# Redesigning a minibinder against aegerolysin Aa-Pri1

Target, aegerolysin Aa-Pri1 from Hypocreales: MAYAQWIILAIYNGLADGSITIKNVNLKLGKFFGESSMDYEMSADRINRKTIVTNETRYVRACGRAHSPSGTEGSLELYQADVKICKIYWSCPWGSKSNEFRIEDHDPTTSQYWVNCGPYSRESGAIGVVTLAIKPAWRYST

Starting binder, 94 residues: QKLTYRREQFGGIPLTMVLNENGNIVELISPFDSSTKTEEDKRLVRRFMRLFAESWNRSDPEGREALLEQMRRDAKEAADSIEALRRMVRSLAQ

Structure prediction before any mutation:
Amino acid sequence: MAYAQWIILAIYNGLADGSITIKNVNLKLGKFFGESSMDYEMSADRINRKTIVTNETRYVRACGRAHSPSGTEGSLELYQADVKICKIYWSCPWGSKSNEFRIEDHDPTTSQYWVNCGPYSRESGAIGVVTLAIKPAWRYST
Amino acid sequence: QKLTYRREQFGGIPLTMVLNENGNIVELISPFDSSTKTEEDKRLVRRFMRLFAESWNRSDPEGREALLEQMRRDAKEAADSIEALRRMVRSLAQ
Repeated sequence: MAYAQWIILAIYNGLADGSITIKNVNLKLGKFFGESSMDYEMSADRINRKTIVTNETRYVRACGRAHSPSGTEGSLELYQADVKICKIYWSCPWGSKSNEFRIEDHDPTTSQYWVNCGPYSRESGAIGVVTLAIKPAWRYST
Repeated sequence: QKLTYRREQFGGIPLTMVLNENGNIVELISPFDSSTKTEEDKRLVRRFMRLFAESWNRSDPEGREALLEQMRRDAKEAADSIEALRRMVRSLAQ
């Protein structure tokens, strides 16, 4: 396959009030690509500051570069207005190395946001499609 | 005081119970998404959380297990999360 190292992050906004904004997009390795083709490179600027309205899923897609043993590595942050929801980090290295995907800057015991990620490949090869759901953390105290 | 976190799943509804040393609930945490839009739906969520905590805190260990089983059954029979909440609230209110 021409692009063996890739991730597609499917970010679902389950919040009733307000959009989720993508901020601080940082791509250390690889490229972002468009819906139509992994050959279609997208700049970080086309992803940064984009919003995800309630009940919408937005896709962020990254892969390695053709003819380069680099894979893809990067991060982005999710905000509701000025409130940080979390940071997402991925590493899909070239070769027979393990993949990484982490939700950072989110404490599930105190956050007003519930953040869940679906399954992904931790072994070598592509990370795959990672679903990320953001919902209110409803709390009831006795 | 030391707190214990216990995770349960009632159909599509995850529920985290924060328990004190006596096993009593001091806090419940659960996600409810944008489908919980109406004031009626929001009242249903709040009512469920209150009734579940009250029922759990007045129950002995055997009653707590029966409660969990009843919630699982109610949620399994429901077509969606709002119906699950209605069924669970109905059972808790009896």

The site centered on the target strand from Lys135 to Ser141, with Trp114 and several loops alongside. The binder's third strand paired with it through backbone hydrogen bonds, while its first helix lay over target Trp138 and Tyr140.

All structures and binding outcomes here were computed, not measured in the lab. Each design was compared with the best so far, called the reference. Changes were always in the binder, and residues numbered above 100 belong to the target.

## 1. Leu28 to Glu

With Glu in this third-strand position, computed binding went down sharply. Leu28 had formed a backbone hydrogen bond with Tyr140, and the variant could not be docked reliably. Glu keeps the same backbone, so the likelier problem was a charge in a hydrophobic setting.

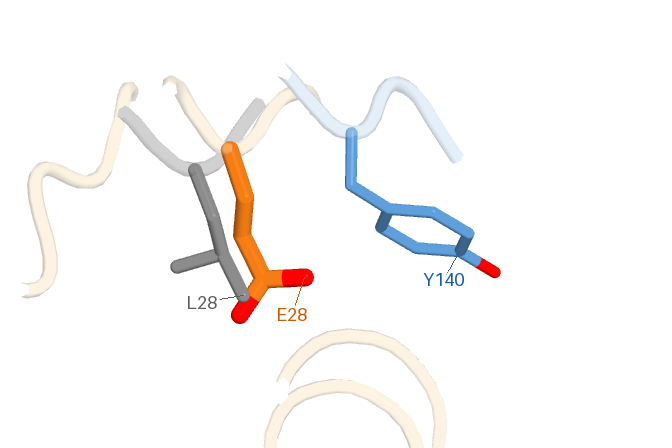
Leu28 to Glu near Tyr140, overlaid on the earlier pose, with old side chain gray, new orange and target blue. Here and below, any dashes link polar atoms that lie close in one sampled model; a bond that most other predictions lack is treated as absent in the text.

## 2. Asp33 to Gln

This change, in the loop after the third strand, ranked lower. Gln hydrogen-bonded to target Tyr12 and Asn55, but Asp's salt bridge with Lys135 disappeared, as did the backbone bond from binder Ser34 to target Gly14. The gains apparently did not cover the losses.

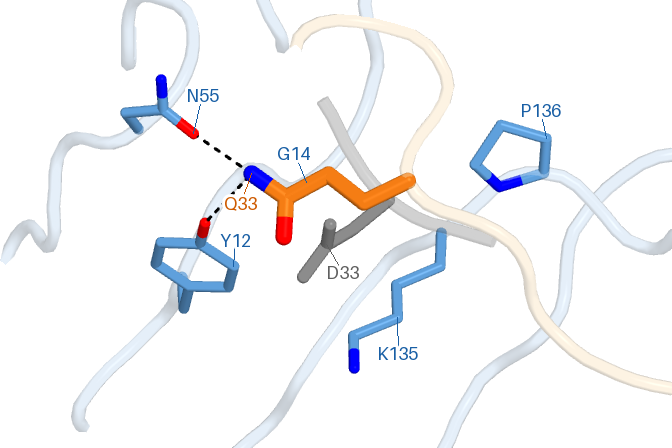
Asp33 to Gln with target Tyr12, Gly14, Asn55 and Lys135.

## 3. Ile29 to Trp

Trp here was predicted to destabilize the complex severely. Ile29 had rested against Arg139 from the middle of the pairing strand. No dependable binding mode remained, perhaps because the indole was too bulky.

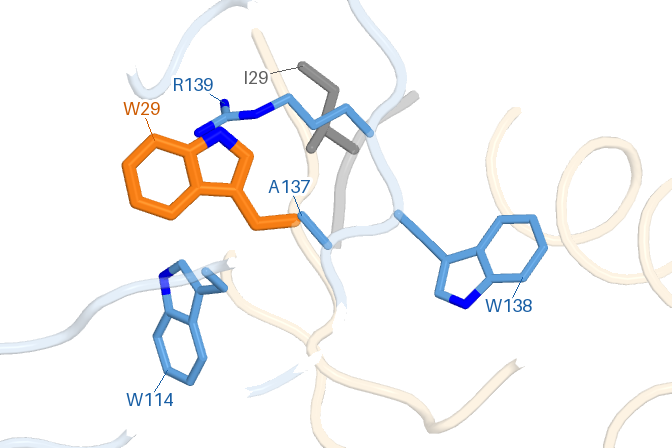
Ile29 to Trp near Trp114, Ala137 and Arg139.

## 4. Pro31 to Ala, Lys42 to Gln

This pair left computed binding essentially unchanged and was not kept. Ala31, ending the third strand, still touched Trp114 and Lys135, and Gln42 in the first helix still met Trp138. Neither the proline ring nor the lysine charge seemed essential.

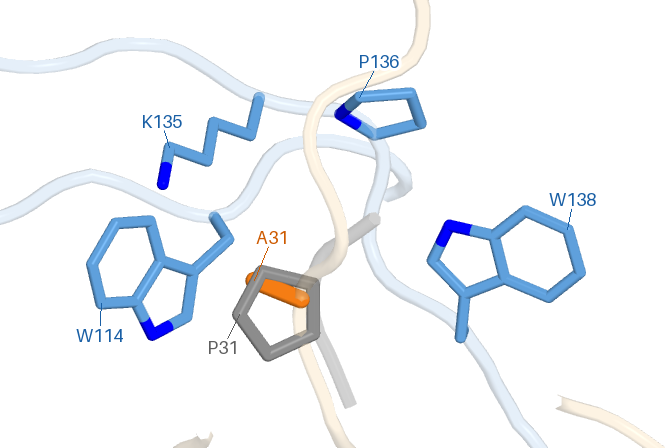
Pro31 to Ala beside Trp114 and Lys135.

## 5. Pro31 to Val, Lys37 to Ala

The design was predicted to bind more weakly, and its placement was uncertain. Lys37, in a loop, had made no consistent target contact. That suggested branched Val fitted poorly against Trp114 and Lys135, although neither change was tested alone.

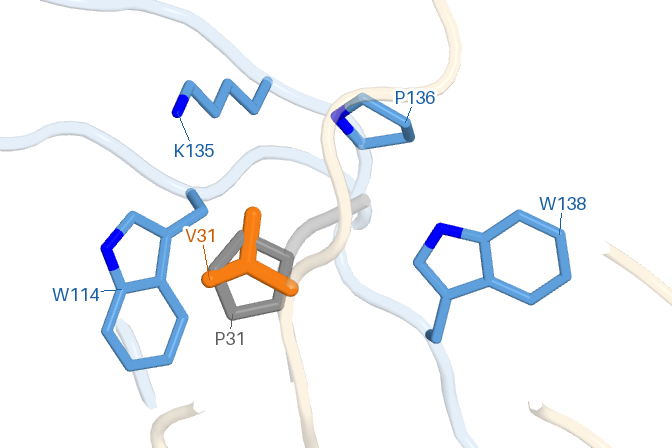
Pro31 to Val beside Trp114 and Lys135.

## 6. Pro31 to Leu, Lys37 to Leu

With two leucines, the design ranked much lower. Again the model found no convincing pose. Limited room at position 31 would fit both this and the tolerance of Ala, though Leu37 may have contributed.

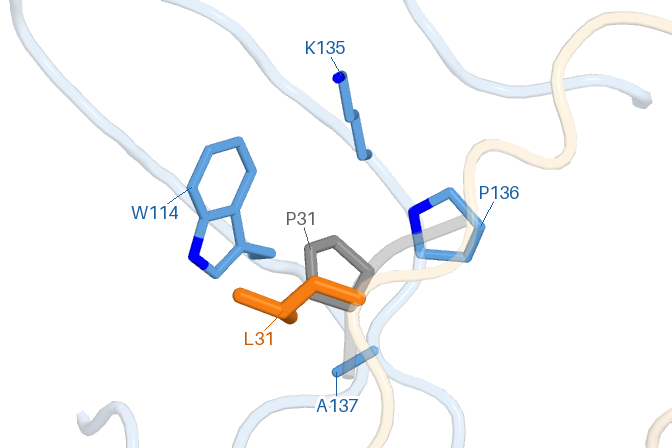
Pro31 to Leu near Trp114, Lys135 and Ala137.

## 7. Pro31 to Ala, Phe32 to Ala

Computed binding went down for the double alanine. Ala32, in the loop, still touched Trp138 and gained a backbone bond to Pro136. Since Ala31 had been tolerated in design 4, losing Phe's broad aromatic surface against Trp138 was the probable cost.

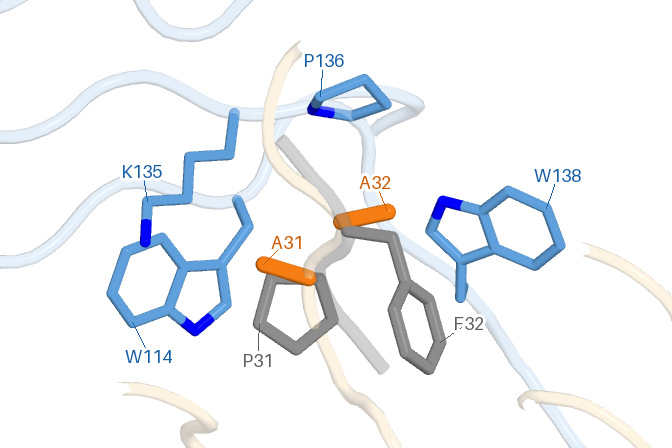
Pro31 to Ala and Phe32 to Ala with Trp114, Lys135, Pro136 and Trp138.

## 8. Glu27 to Ile, Asn57 to Ala

Together these were predicted to destabilize the complex. Glu27, on the third strand, had made a salt bridge with Arg139 and a hydrogen bond with Ser141, while Asn57 in the first helix only grazed Thr142. Ile can make neither of Glu's bonds, but with no trustworthy pose the cause stayed open.

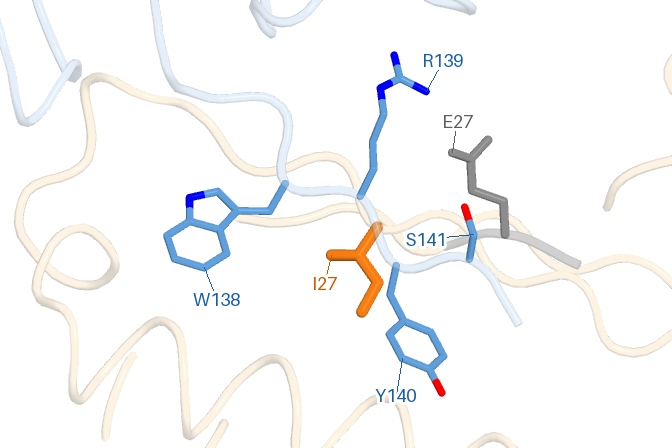
Glu27 to Ile near Arg139 and Ser141, overlaid on the earlier pose.

## 9. Glu27 to Leu, Ser30 to Leu

These third-strand changes were predicted to tighten binding, and the design became the reference. Leu27 traded Glu's polar bonds for packing against Thr109, Arg139 and Ser141, while Leu30 kept the backbone bond to Trp138. Added hydrophobic contact may have outweighed these losses and a few nearby, though the credit could not be divided. Losing the salt bridge alone therefore hardly explained design 8.

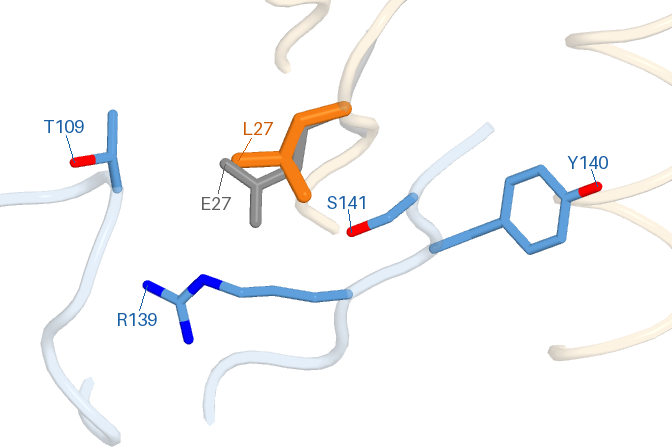
Glu27 to Leu with Thr109, Arg139 and Ser141, the old binder overlaid on the new pose.

## 10. Ile29 to Trp, Leu30 to Phe

The two aromatics ranked far lower. Ile29 had been lying against Pro108 and Arg139, with Leu30 bonded to Trp138, and the variant had no reliable pose. As in design 3, Trp29 plausibly crowded the paired strands.

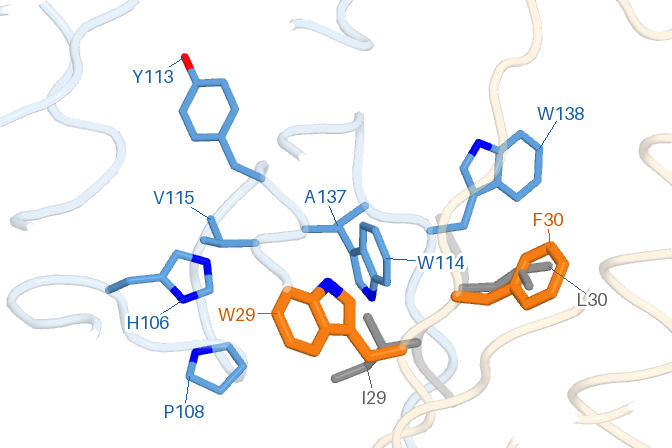
Ile29 to Trp and Leu30 to Phe near Pro108, Trp114 and Trp138.

## 11. Thr16 to Leu

Computed binding went up with this second-strand change, which was carried forward. Thr had only brushed Trp114, whereas Leu settled against both Trp114 and Pro108. A longer, nonpolar side chain seemed to suit those two rings.

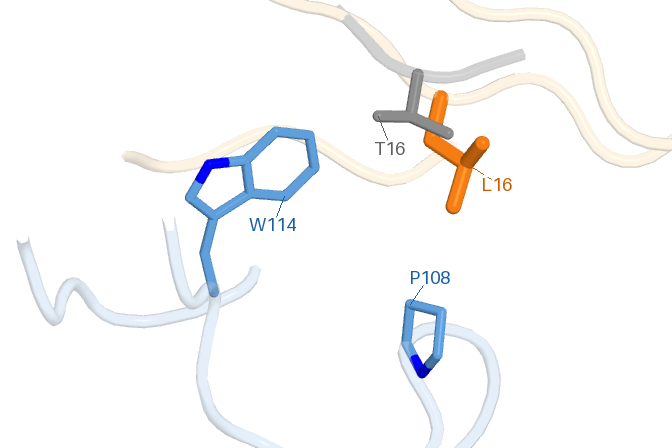
Thr16 to Leu beside Pro108 and Trp114.

## 12. Leu30 to Phe, Asp33 to Tyr

This combination was predicted to bind more weakly. Phe30 retained the backbone bond to Trp138. Tyr33 leaned on Lys135, where Asp had by now made only glancing target contacts. The contacts did not explain the decline.

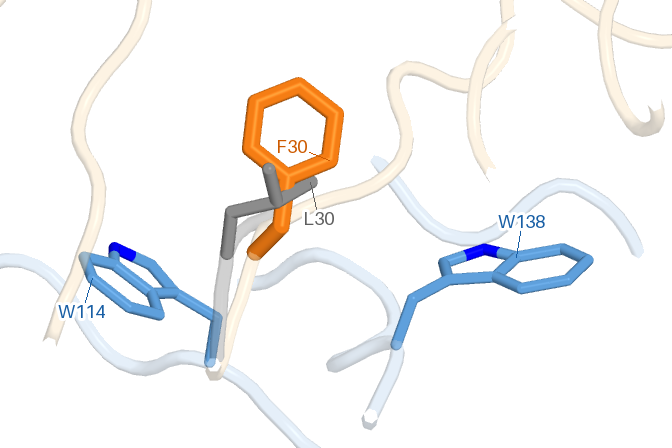
Leu30 to Phe near Trp114 and Trp138.

## 13. Pro31 to Tyr

Tyr at the strand's end sent computed binding steeply down. It touched Trp114 and Ala137 instead of Trp114 and Lys135. Binder Leu16 and Ile29 both lost Trp114, and Leu16 also lost Pro108, so the large ring appeared to displace its neighbors.

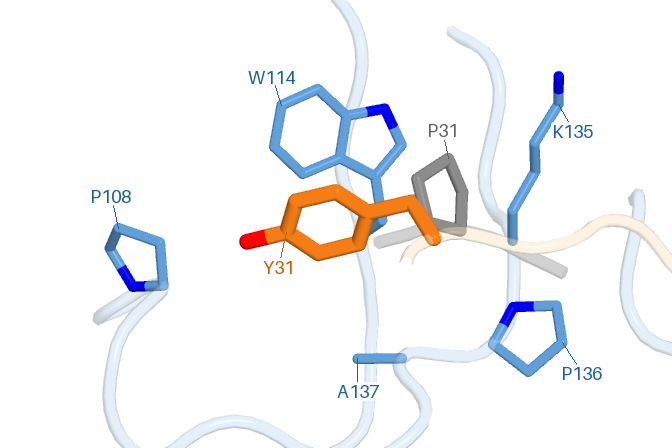
Pro31 to Tyr with Pro108, Trp114, Lys135 and Ala137.

## 14. Tyr5 to Phe, Lys42 to Asn

The pair ranked much lower. Tyr5, on the first strand, had contacted Thr109, and Lys42 had lain along Trp138. Either the missing hydroxyl or Asn's short reach could have mattered, and no credible pose emerged to distinguish them.

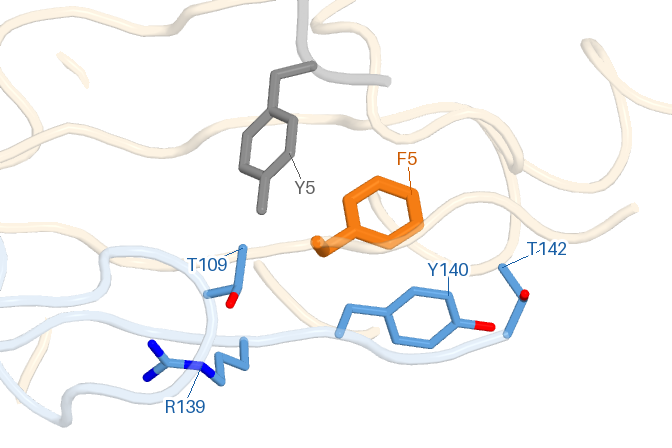
Tyr5 to Phe near Thr109 and Arg139, overlaid on the earlier pose.

## 15. Leu16 to Val, Leu27 to Asp

These changes were predicted to destabilize the complex. Val16 kept Trp114 but no longer reached Pro108. Asp27 restored the salt bridge to Arg139 and the hydrogen bond to Ser141 while losing Thr109. The polar bonds apparently could not offset the reduced packing.

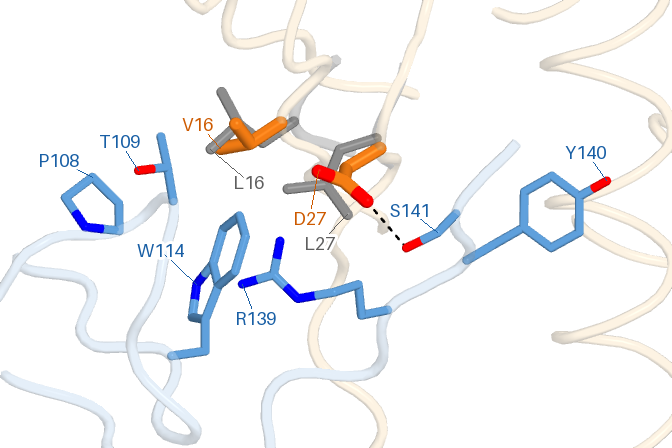
Leu16 to Val and Leu27 to Asp with Pro108, Thr109, Trp114, Arg139 and Ser141.

## 16. Leu28 to Arg, Ile29 to Glu

With both charges in the third strand, predicted binding was far weaker. Leu28 had paired with Tyr140, and Ile29 had contacted Thr109 and Trp114. The variant could not be placed with confidence, possibly because burying charges here was too costly.

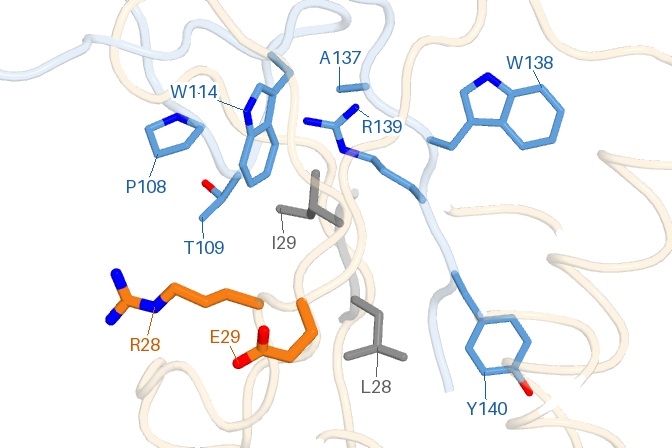
Leu28 to Arg and Ile29 to Glu near Thr109, Trp114 and Tyr140, overlaid on the earlier pose.

## 17. Arg72 to Lys

This second-helix change ranked about level with the reference and was dropped. It preserved the charge, and neither side chain made lasting contact with the target.

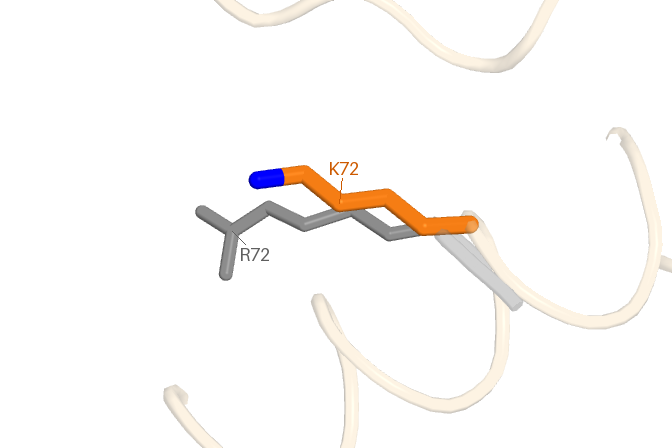
Arg72 to Lys, with no target residue close enough to draw.

## 18. Tyr5 to Arg, Asp33 to Gln

The design was predicted to bind more tightly and became the reference. Arg5 kept the Thr109 contact and added a salt bridge with Asp107. Gln33 again hydrogen-bonded to target Tyr12 and Asn55, and binder Phe32 gained a backbone bond to Trp138.

Unlike in design 2, Asp33 had no salt bridge left to lose. Gln may have helped in this setting, or Arg5 may have supplied the whole gain.

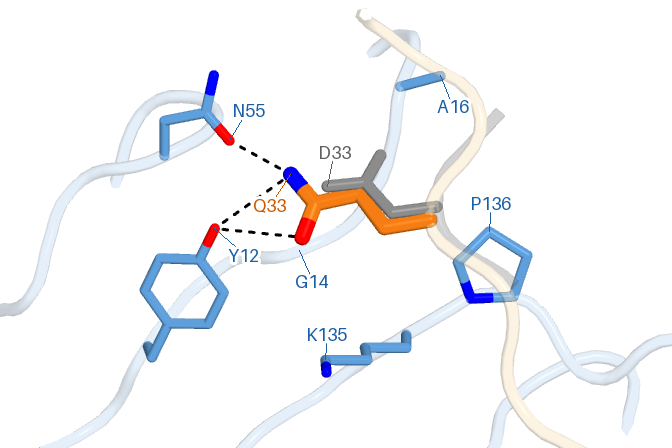
Asp33 to Gln with target Tyr12, Gly14 and Asn55.

## 19. Leu16 to Val, Leu28 to Val

Computed binding fell a long way with the two valines. Val16 again lost Pro108, while Val28 kept its backbone bond to Tyr140. The drop exceeded that in design 15, hinting that position 28 needed Leu's size and shape as well as its hydrophobicity.

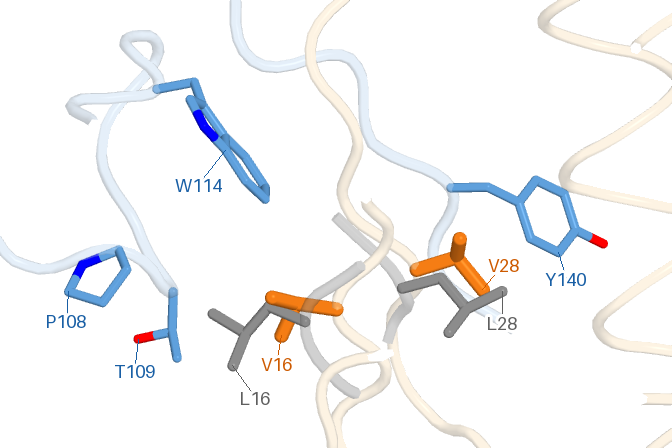
Leu16 to Val and Leu28 to Val with Pro108, Trp114 and Tyr140.

## What this target wants from a binder

Design 18 was the overall best, ranking far above the start with a confidently predicted interface. It carried Tyr5 to Arg, Thr16 to Leu, Glu27 to Leu, Ser30 to Leu and Asp33 to Gln.

Final sequence: QKLTRRREQFGGIPLLMVLNENGNIVLLILPFQSSTKTEEDKRLVRRFMRLFAESWNRSDPEGREALLEQMRRDAKEAADSIEALRRMVRSLAQ

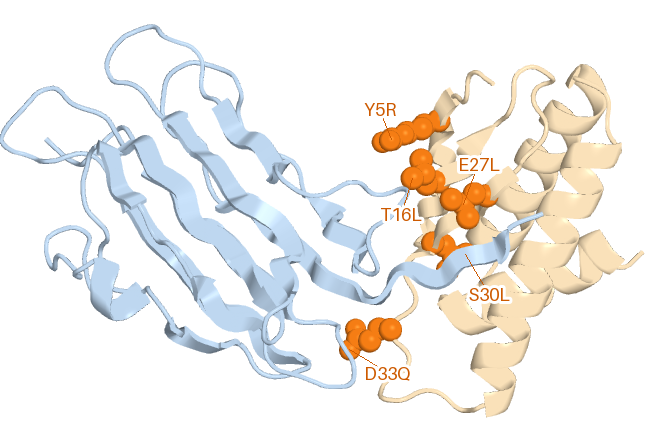
The final complex, with target pale blue, binder pale orange and changed side chains as orange spheres.

The predictions favored a strand pairing from binder positions 26, 28, 30 and 32 to target Thr142, Tyr140, Trp138 and Pro136. Around it they favored medium-sized hydrophobic side chains: Leu at 27, 28 and 30, Ile at 29, and Leu at 16, the only individually tested improvement, reaching Pro108 and Trp114.

Position 31 did best with compact Pro or Ala, and position 32 with Phe against Trp138. The first helix, including Lys42, Val45 and Met49, covered Trp138 and Tyr140. At the edges, the predictions favored Arg5 facing Asp107 together with Gln33 facing target Tyr12 and Asn55.

They argued against charges at 28 or 29, Trp at 29, bulk at 31, and shortening Leu16 or Leu28, although several of these were tested only in pairs.